# Fitting a nanobody to an MmcQ-like protein

How could one binder satisfy greasy rings, charged side chains and exposed backbone all at once? That was the problem posed by this site on an MmcQ-like protein from Actinomycetota, where phenylalanines lay among polar groups that are costly to bury without a partner.

The target sequence: MTRDLLVQICLEQPEAIEDFPFGEHVSVFKVGGKMFALLPFGSDVVSVTVKCDPGKAESLRQKYSAVRASNFHKKHWNRVFLDGSIPLKEIQEWIEDSYDLVVDNLPKTLRSRLQQEIRDLGD

The starting nanobody: QVQLVQSGGGLVQAGGSLRLSCAASVRLSLGWNLGWYRQAPGKQRELVADILGNSVMDYADSGKGRFTISRDNAKNTVYLQMNRLKPEDTAVYYCHAGDIVRPDDEAWGQGTQVTVSS

Backbone model:
């Protein structure tokens, strides 16, 4: 059920969609056509790969053994293993941060609309 | 075990072009990220460009606008087209492949020297 909870967290983000551009073994969550989280199927330990600012990404990898560099775009993407060493609340925050980073880099019109929608949800 | 065989590289005058090639020993699905890193003497290895699937590409600022990564799935090959080369592009270039599903599944090519003379 832990994987299903991460899927729910990803899909709760405004206008998030689930896609499978890299085949059936990994869910890719997108906003505005851009990835903000990846969730593989079928691993012994559930993991989620999220976007992160490079400095913070490196710091998290040094702090947590369950945080590793992704095999793609390693400066900006961390893979987080849900092995019990990191509270789920913190992992949820990292998913939300990844979503916000991706939205911040979308074209201005879409970015502004989504940022307003995020503020409205925070009410 | 994936093996990556690099070709291309060599000596080129500043402003010139080179195309690096990297062929995988087995067919790699779209869930494999393919890319190029480089390491200049006394520096840490840095990403140059990578491509996930057919179209999710990232470029380091140092080569942005001059370098193009592409993937030929029929030939199991990734390419780096390097244009308007500068002396600071001199480095050993390494091909990398990594599976986004299985994090320990990765491979590196043997490296090829690129030297850009002024």
């Amino acid at each position: 059920m832990t994987r299903d909870l991460l899927v729910q967290i990803c899909l709760e983000q405004p206008e998030a969609i689930e896609d499978f551009p890299f085949g059936e073994h990994v869910s890719v969550f997108k906003v505005g056509g851009k990835m903000f989280a990846l969730l593989p199927f079928g691993s012994d330990v559930v993991s989620v790969t999220v976007k992160c600012d490079p400095g913070k990404a490196e710091s998290l990898r040094q702090k947590y053994s369950a945080v590793r560099a992704s095999n793609f775009h390693k400066k900006h993407w961390n893979r987080v293993f849900l092995d019990g060493s990191i509270p789920l609340k913190e992992i949820q925050e990292w998913i939300e941060d990844s979503y916000d980073l991706v939205v911040d880099n979308l074209p201005k019109t879409l970015r502004s609309r989504l940022q307003q929608e995020i503020r409205d949800l925070g009410d | 075990q994936v093996q990556l065989v690099q070709s291309g590289g060599g000596l080129v005058q500043a402003g010139g072009s080179l195309r690096l090639s990297c062929a995988a020993s087995v067919r790699l699905s779209l869930g494999w990220n393919l890319g190029w890193y480089r390491q200049a003497p006394g520096k840490q290895r840095e990403l140059v460009a990578d491509i996930l699937g057919n179209s999710v590409m990232d470029y380091a600022d140092s080569g942005k606008g001059r370098f193009t990564i592409s993937r030929d799935n029929a030939k199991n090959t990734v390419y780096l087209q390097m244009n308007r080369l500068k002396p600071e592009d001199t480095a050993v270039y390494y091909c990398h492949a990594g599976d986004i599903v299985r994090p320990d599944d990765e491979a590196w090519g043997q490296g090829t020297q690129v030297t850009v003379s002024s």

All structures and outcomes were computational predictions, not measurements, with each effect on binding judged from a model's assessment of the interface. Numbering ran sequentially along each chain, without an antibody scheme.

At the start, the nanobody's CDR1 loop met target N71 and F72, and CDR2 lay against target F22, F72 and H73. CDR3 made backbone hydrogen bonds to target N71 and R79, and salt bridges to target R68 and K74. Each trial changed the working design, the best nanobody so far, and was compared with it.

## Trial 1: D to Y at position 50, D to V at position 58

This pair ranked far worse and was dropped. Both CDR2 aspartates had contacted target H73, with D50 hydrogen bonding to its ring and backbone. Tyrosine may have crowded that spot, but the model could not place the variant reliably.

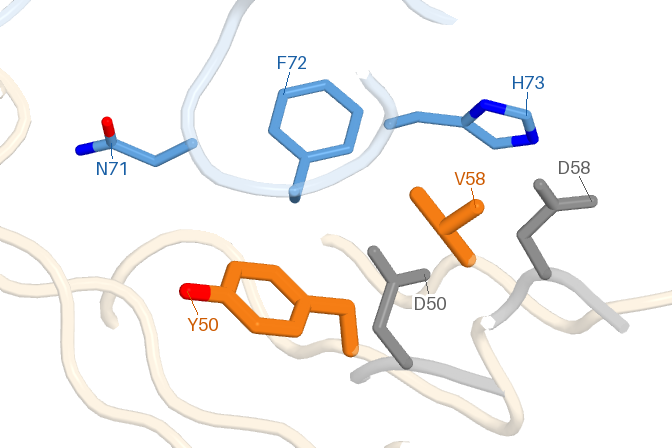
Changes to Y50 and V58 beside target N71, F72 and H73, with old side chains gray, new ones orange and target residues blue. Throughout, dashed lines are the polar contacts of just the one model drawn; the description keeps to bonds found in a majority of the models.

## Trial 2: D to G at position 50, G to A at position 53

Predicted binding was far weaker, and neither change was kept. Glycine removed the carboxylate that had engaged target H73, while alanine added a methyl where CDR2 had grazed target F22. No trustworthy complex emerged to show which mattered.

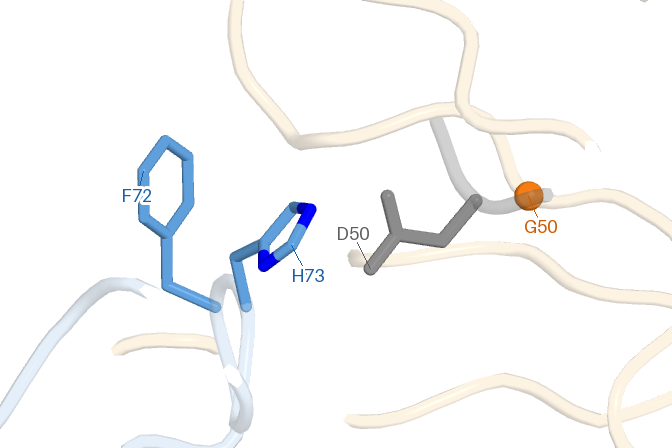
D to G at position 50, with target F72 and H73.

## Trial 3: D to Y at position 50, P to Y at position 103

The two tyrosines came out far behind in the prediction, with no dependable placement. In CDR3, P103 had rested against target R79 and F81. Every discarded variant so far had replaced D50, which suggested that it mattered, though it never changed alone.

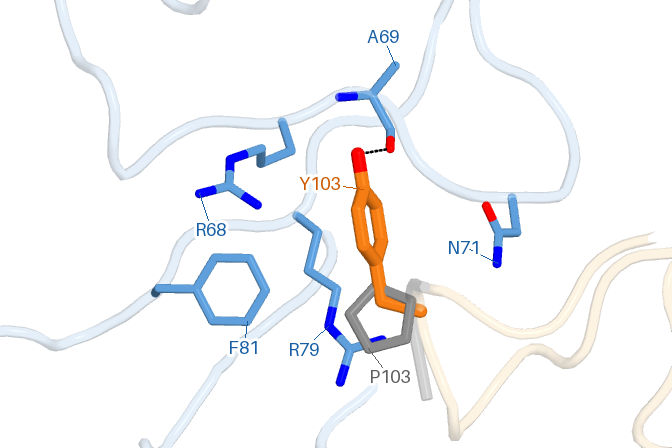
P to Y at position 103, with target R68, N71, R79 and F81.

## Trial 4: N to D at position 33, R to N at position 102

The ranking stayed about level, so the working design stood. In CDR1, D33 still touched target F72 but lost the hydrogen bond to target N71's backbone, plausibly because aspartate lacks asparagine's donor. CDR3's N102 gained a backbone hydrogen bond to that same residue, perhaps compensating.

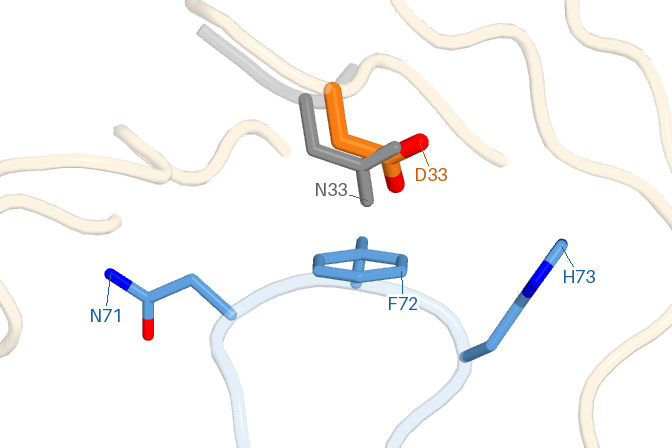
N to D at position 33, with target N71, F72 and H73.

## Trial 5: M to F at position 57, D to E at position 99

Predicted binding was essentially unchanged, and the pair was left behind. Where CDR2's M57 had brushed target H73, phenylalanine lay against target M35, F72, H73 and W77. CDR3's E99 added a hydrogen bond to target H25. However, binder N33 and D50 lost their hydrogen bonds, which may have cancelled the gains.

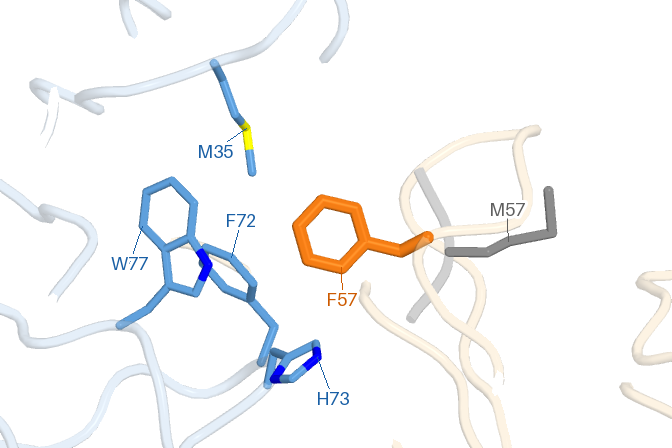
M to F at position 57, with target M35, F72, H73 and W77.

## Trial 6: V to I at position 56, I to F at position 100

These enlargements were predicted to weaken binding greatly and were discarded. Both CDR2's V56 and CDR3's I100 had leaned on target F22, with I100 also reaching target F72. Space may have been tight, although no reliable structure confirmed it.

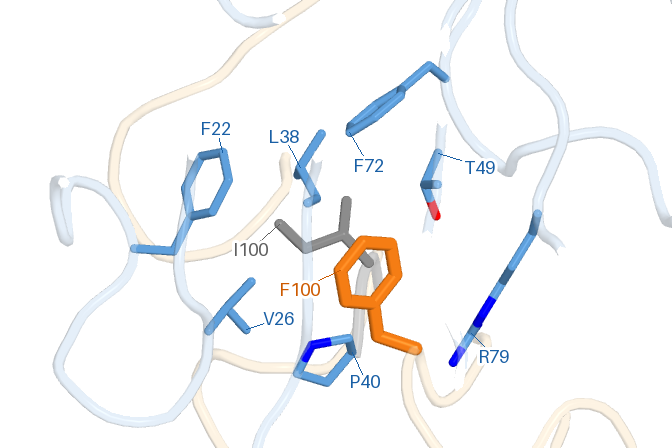
I to F at position 100, with target F22, V26, F72 and R79.

## Trial 7: L to F at position 30, N to D at position 33

This CDR1 pair ranked worse and was set aside. Like leucine, F30 only skimmed target P21 and F22, and D33 again lost its hydrogen bond. Binder R102 gained a backbone bond to target N71, but V56 left target F22 and I100 lost its bond to target R79, possibly tipping the balance.

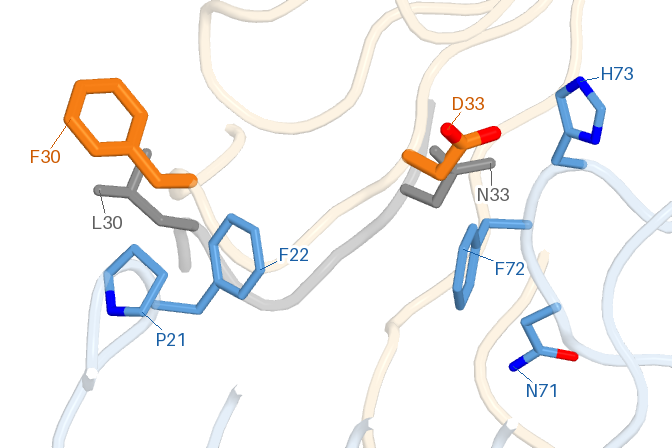
Changes to F30 and D33, with target P21, F22, N71, F72 and H73.

## Trial 8: R to N at position 102, P to I at position 103

This variant came out ahead in the prediction and became the working design. Position 102 remained peripheral. I103 kept the backbone hydrogen bond to target N71 and lay against target R68 and R79, where proline had met R79 and F81. Its branched hydrocarbon may have suited the arginines' nonpolar stems, though neither change was tested alone.

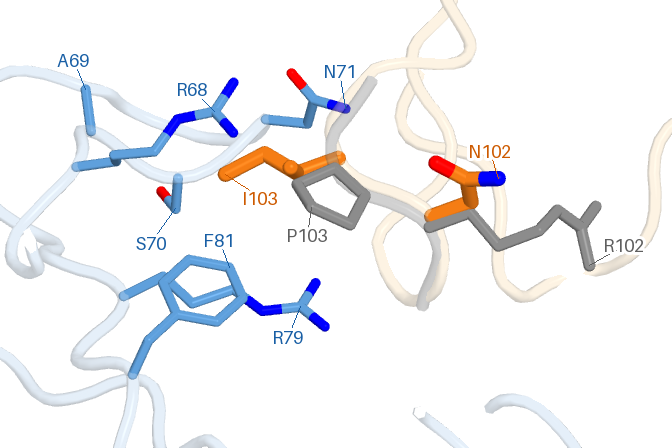
Changes to N102 and I103, with target R68, N71, R79 and F81.

## Trial 9: L to R at position 52, I to Y at position 103

Predicted binding became far weaker, so the working design stayed. CDR2's L52 had covered target F22 and F72, a greasy patch probably ill suited to a charge, and tyrosine replaced the newly adopted isoleucine. The modelled complex was too uncertain to interpret.

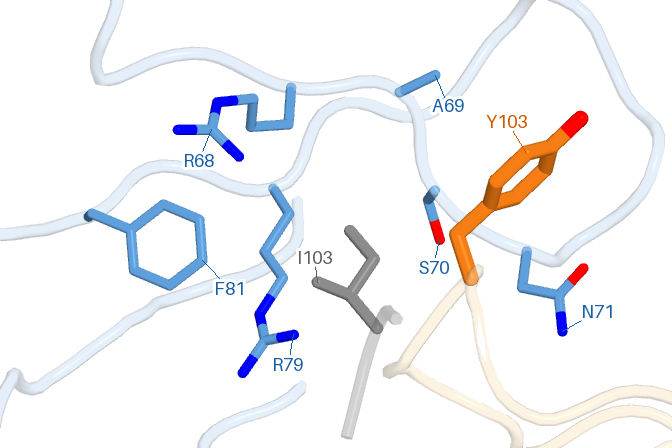
I to Y at position 103, with target R68, N71, R79 and F81.

## Trial 10: N to Y at position 33, V to I at position 101

These changes ranked far worse and were dropped. Y33 still touched target N71 and F72 but lost its hydrogen bond, and binder D50 lost its bond to target H73's backbone. In CDR3, I101 traded target V26 for H25 and P40. Similar hydrogen bond losses had been tolerated in trial 5, so they did not fully explain the fall.

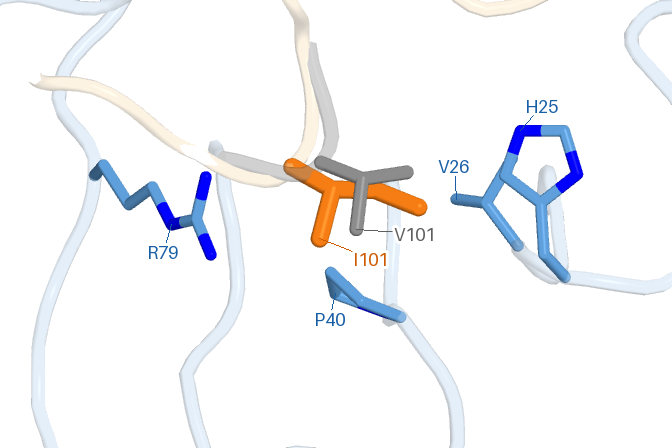
V to I at position 101, with target H25, V26, P40 and R79.

## Trial 11: L to W at position 52, I to Y at position 103

The aromatic pair fell far behind in the prediction and was not kept. Large rings may have overfilled leucine's place by target F22 and F72, or isoleucine's by the target arginines. No credible arrangement showed their contacts.

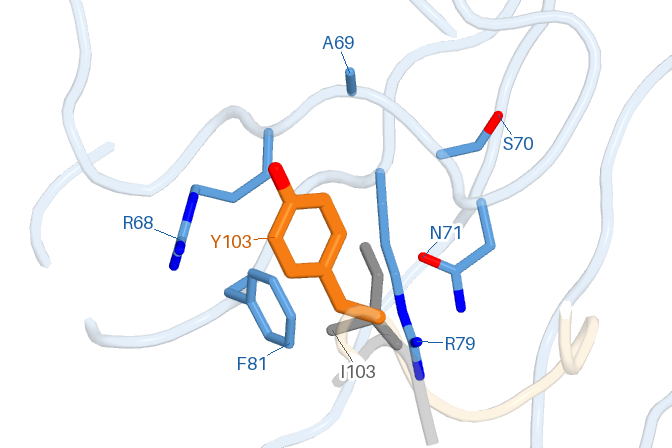
I to Y at position 103, with target R68, N71, R79 and F81.

## Trial 12: G to F at position 53, I to E at position 103

This combination was predicted to weaken binding sharply and was discarded. Glutamate might have paired with target R68 or R79, but the nanobody found no convincing placement. Lost hydrophobic contact, or a ring replacing flexible glycine near target F22, could have been responsible.

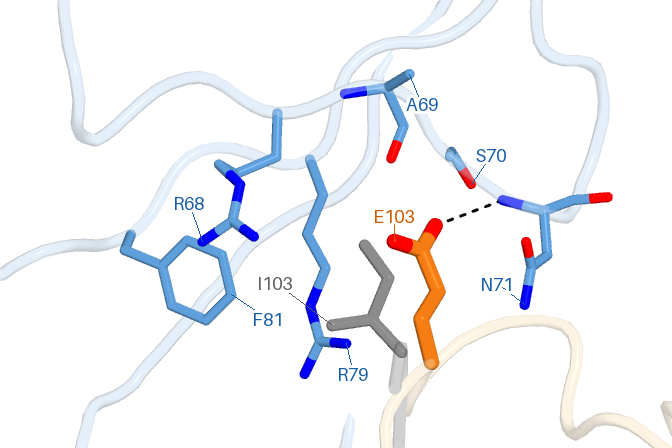
I to E at position 103, with target R68, N71, R79 and F81.

## Trial 13: N to S at position 33, D to A at position 58

The smaller residues ranked better and were carried forward. S33 preserved the hydrogen bond to target N71's backbone, while A58 touched target F72 as well as H73. Binder D50 and V56 also reached F72, although I100 lost contact with target F22 and F72. Trimming may have let CDR2 settle around the F72 ring.

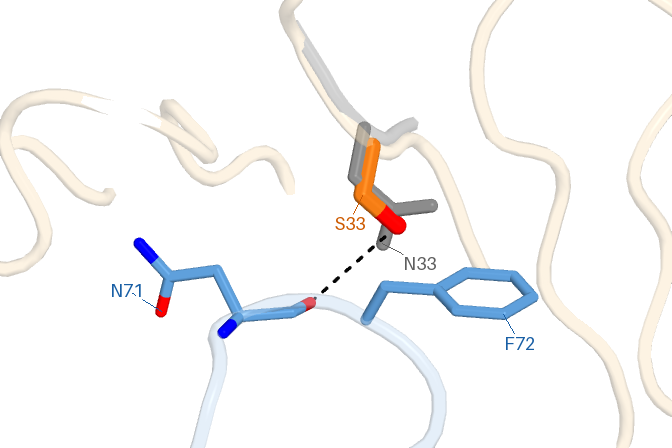
N to S at position 33, with target N71 and F72.

## Trial 14: A to D at position 58, I to P at position 103

Restoring these starting residues made predicted binding far weaker, so A58 and I103 stayed. D58 lost target F72, and P103 lost target R68. Because S33 and N102 remained, the result suggested that position 58, position 103 or both had contributed to the earlier gains.

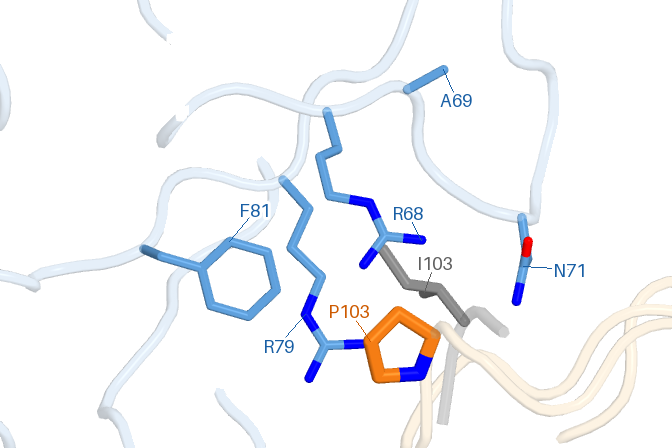
I to P at position 103, with target R68, N71, R79 and F81.

## Trial 15: G to T at position 31, A to V at position 58

These changes were predicted to strengthen binding, and both were kept. CDR1's T31 grazed target V26 as well as F22, and V58 retained alanine's partners, target F72 and H73. Binder H96 gained target N71, while L47 and V101 lost target H73 and V26, respectively. The contacts offered no clear explanation.

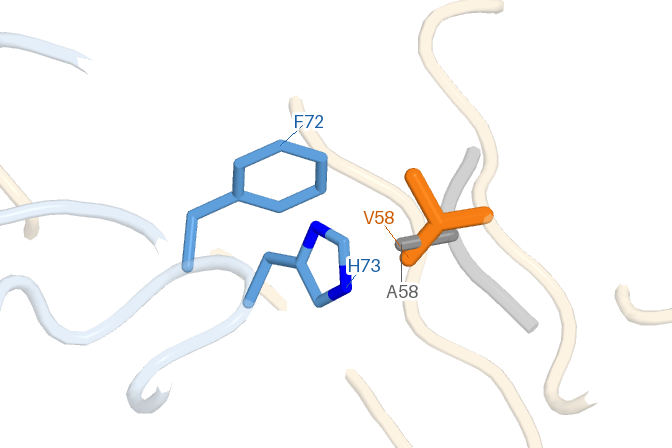
A to V at position 58, with target F72 and H73.

## The resulting design and the target's preferences

The best design came from trial 15: QVQLVQSGGGLVQAGGSLRLSCAASVRLSLTWSLGWYRQAPGKQRELVADILGNSVMVYADSGKGRFTISRDNAKNTVYLQMNRLKPEDTAVYYCHAGDIVNIDDEAWGQGTQVTVSS

It carried T31, S33, V58, N102 and I103, ranked far better than the start, and had a confidently predicted interface.

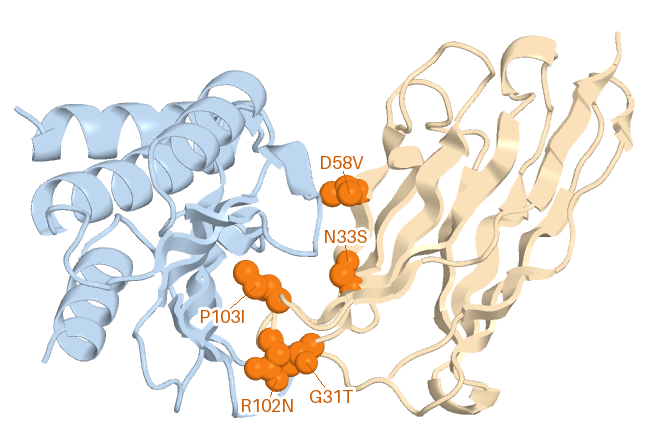
The final complex, with the target pale blue, the binder pale orange and side chains differing from the start as orange spheres.

So what did this target want? The predictions favored moderately sized aliphatic side chains: binder L52 and V56 over target F22, M35 and F72; V58 against target F72 and H73; and I103 along target R68, R79 and F81.

They also favored small polar partners for the target's backbone, with binder S33 bonding to N71 and binder D50 to H73. CDR3 retained backbone hydrogen bonds to target N71 and R79, while its acidic D104 and E106 paired with target R68 and K74.

Because changes came in pairs, the warnings were tentative. The predictions favored keeping D50 and avoiding large rings at positions 33, 52, 53, 100 and 103, arginine at 52, and glutamate at 103.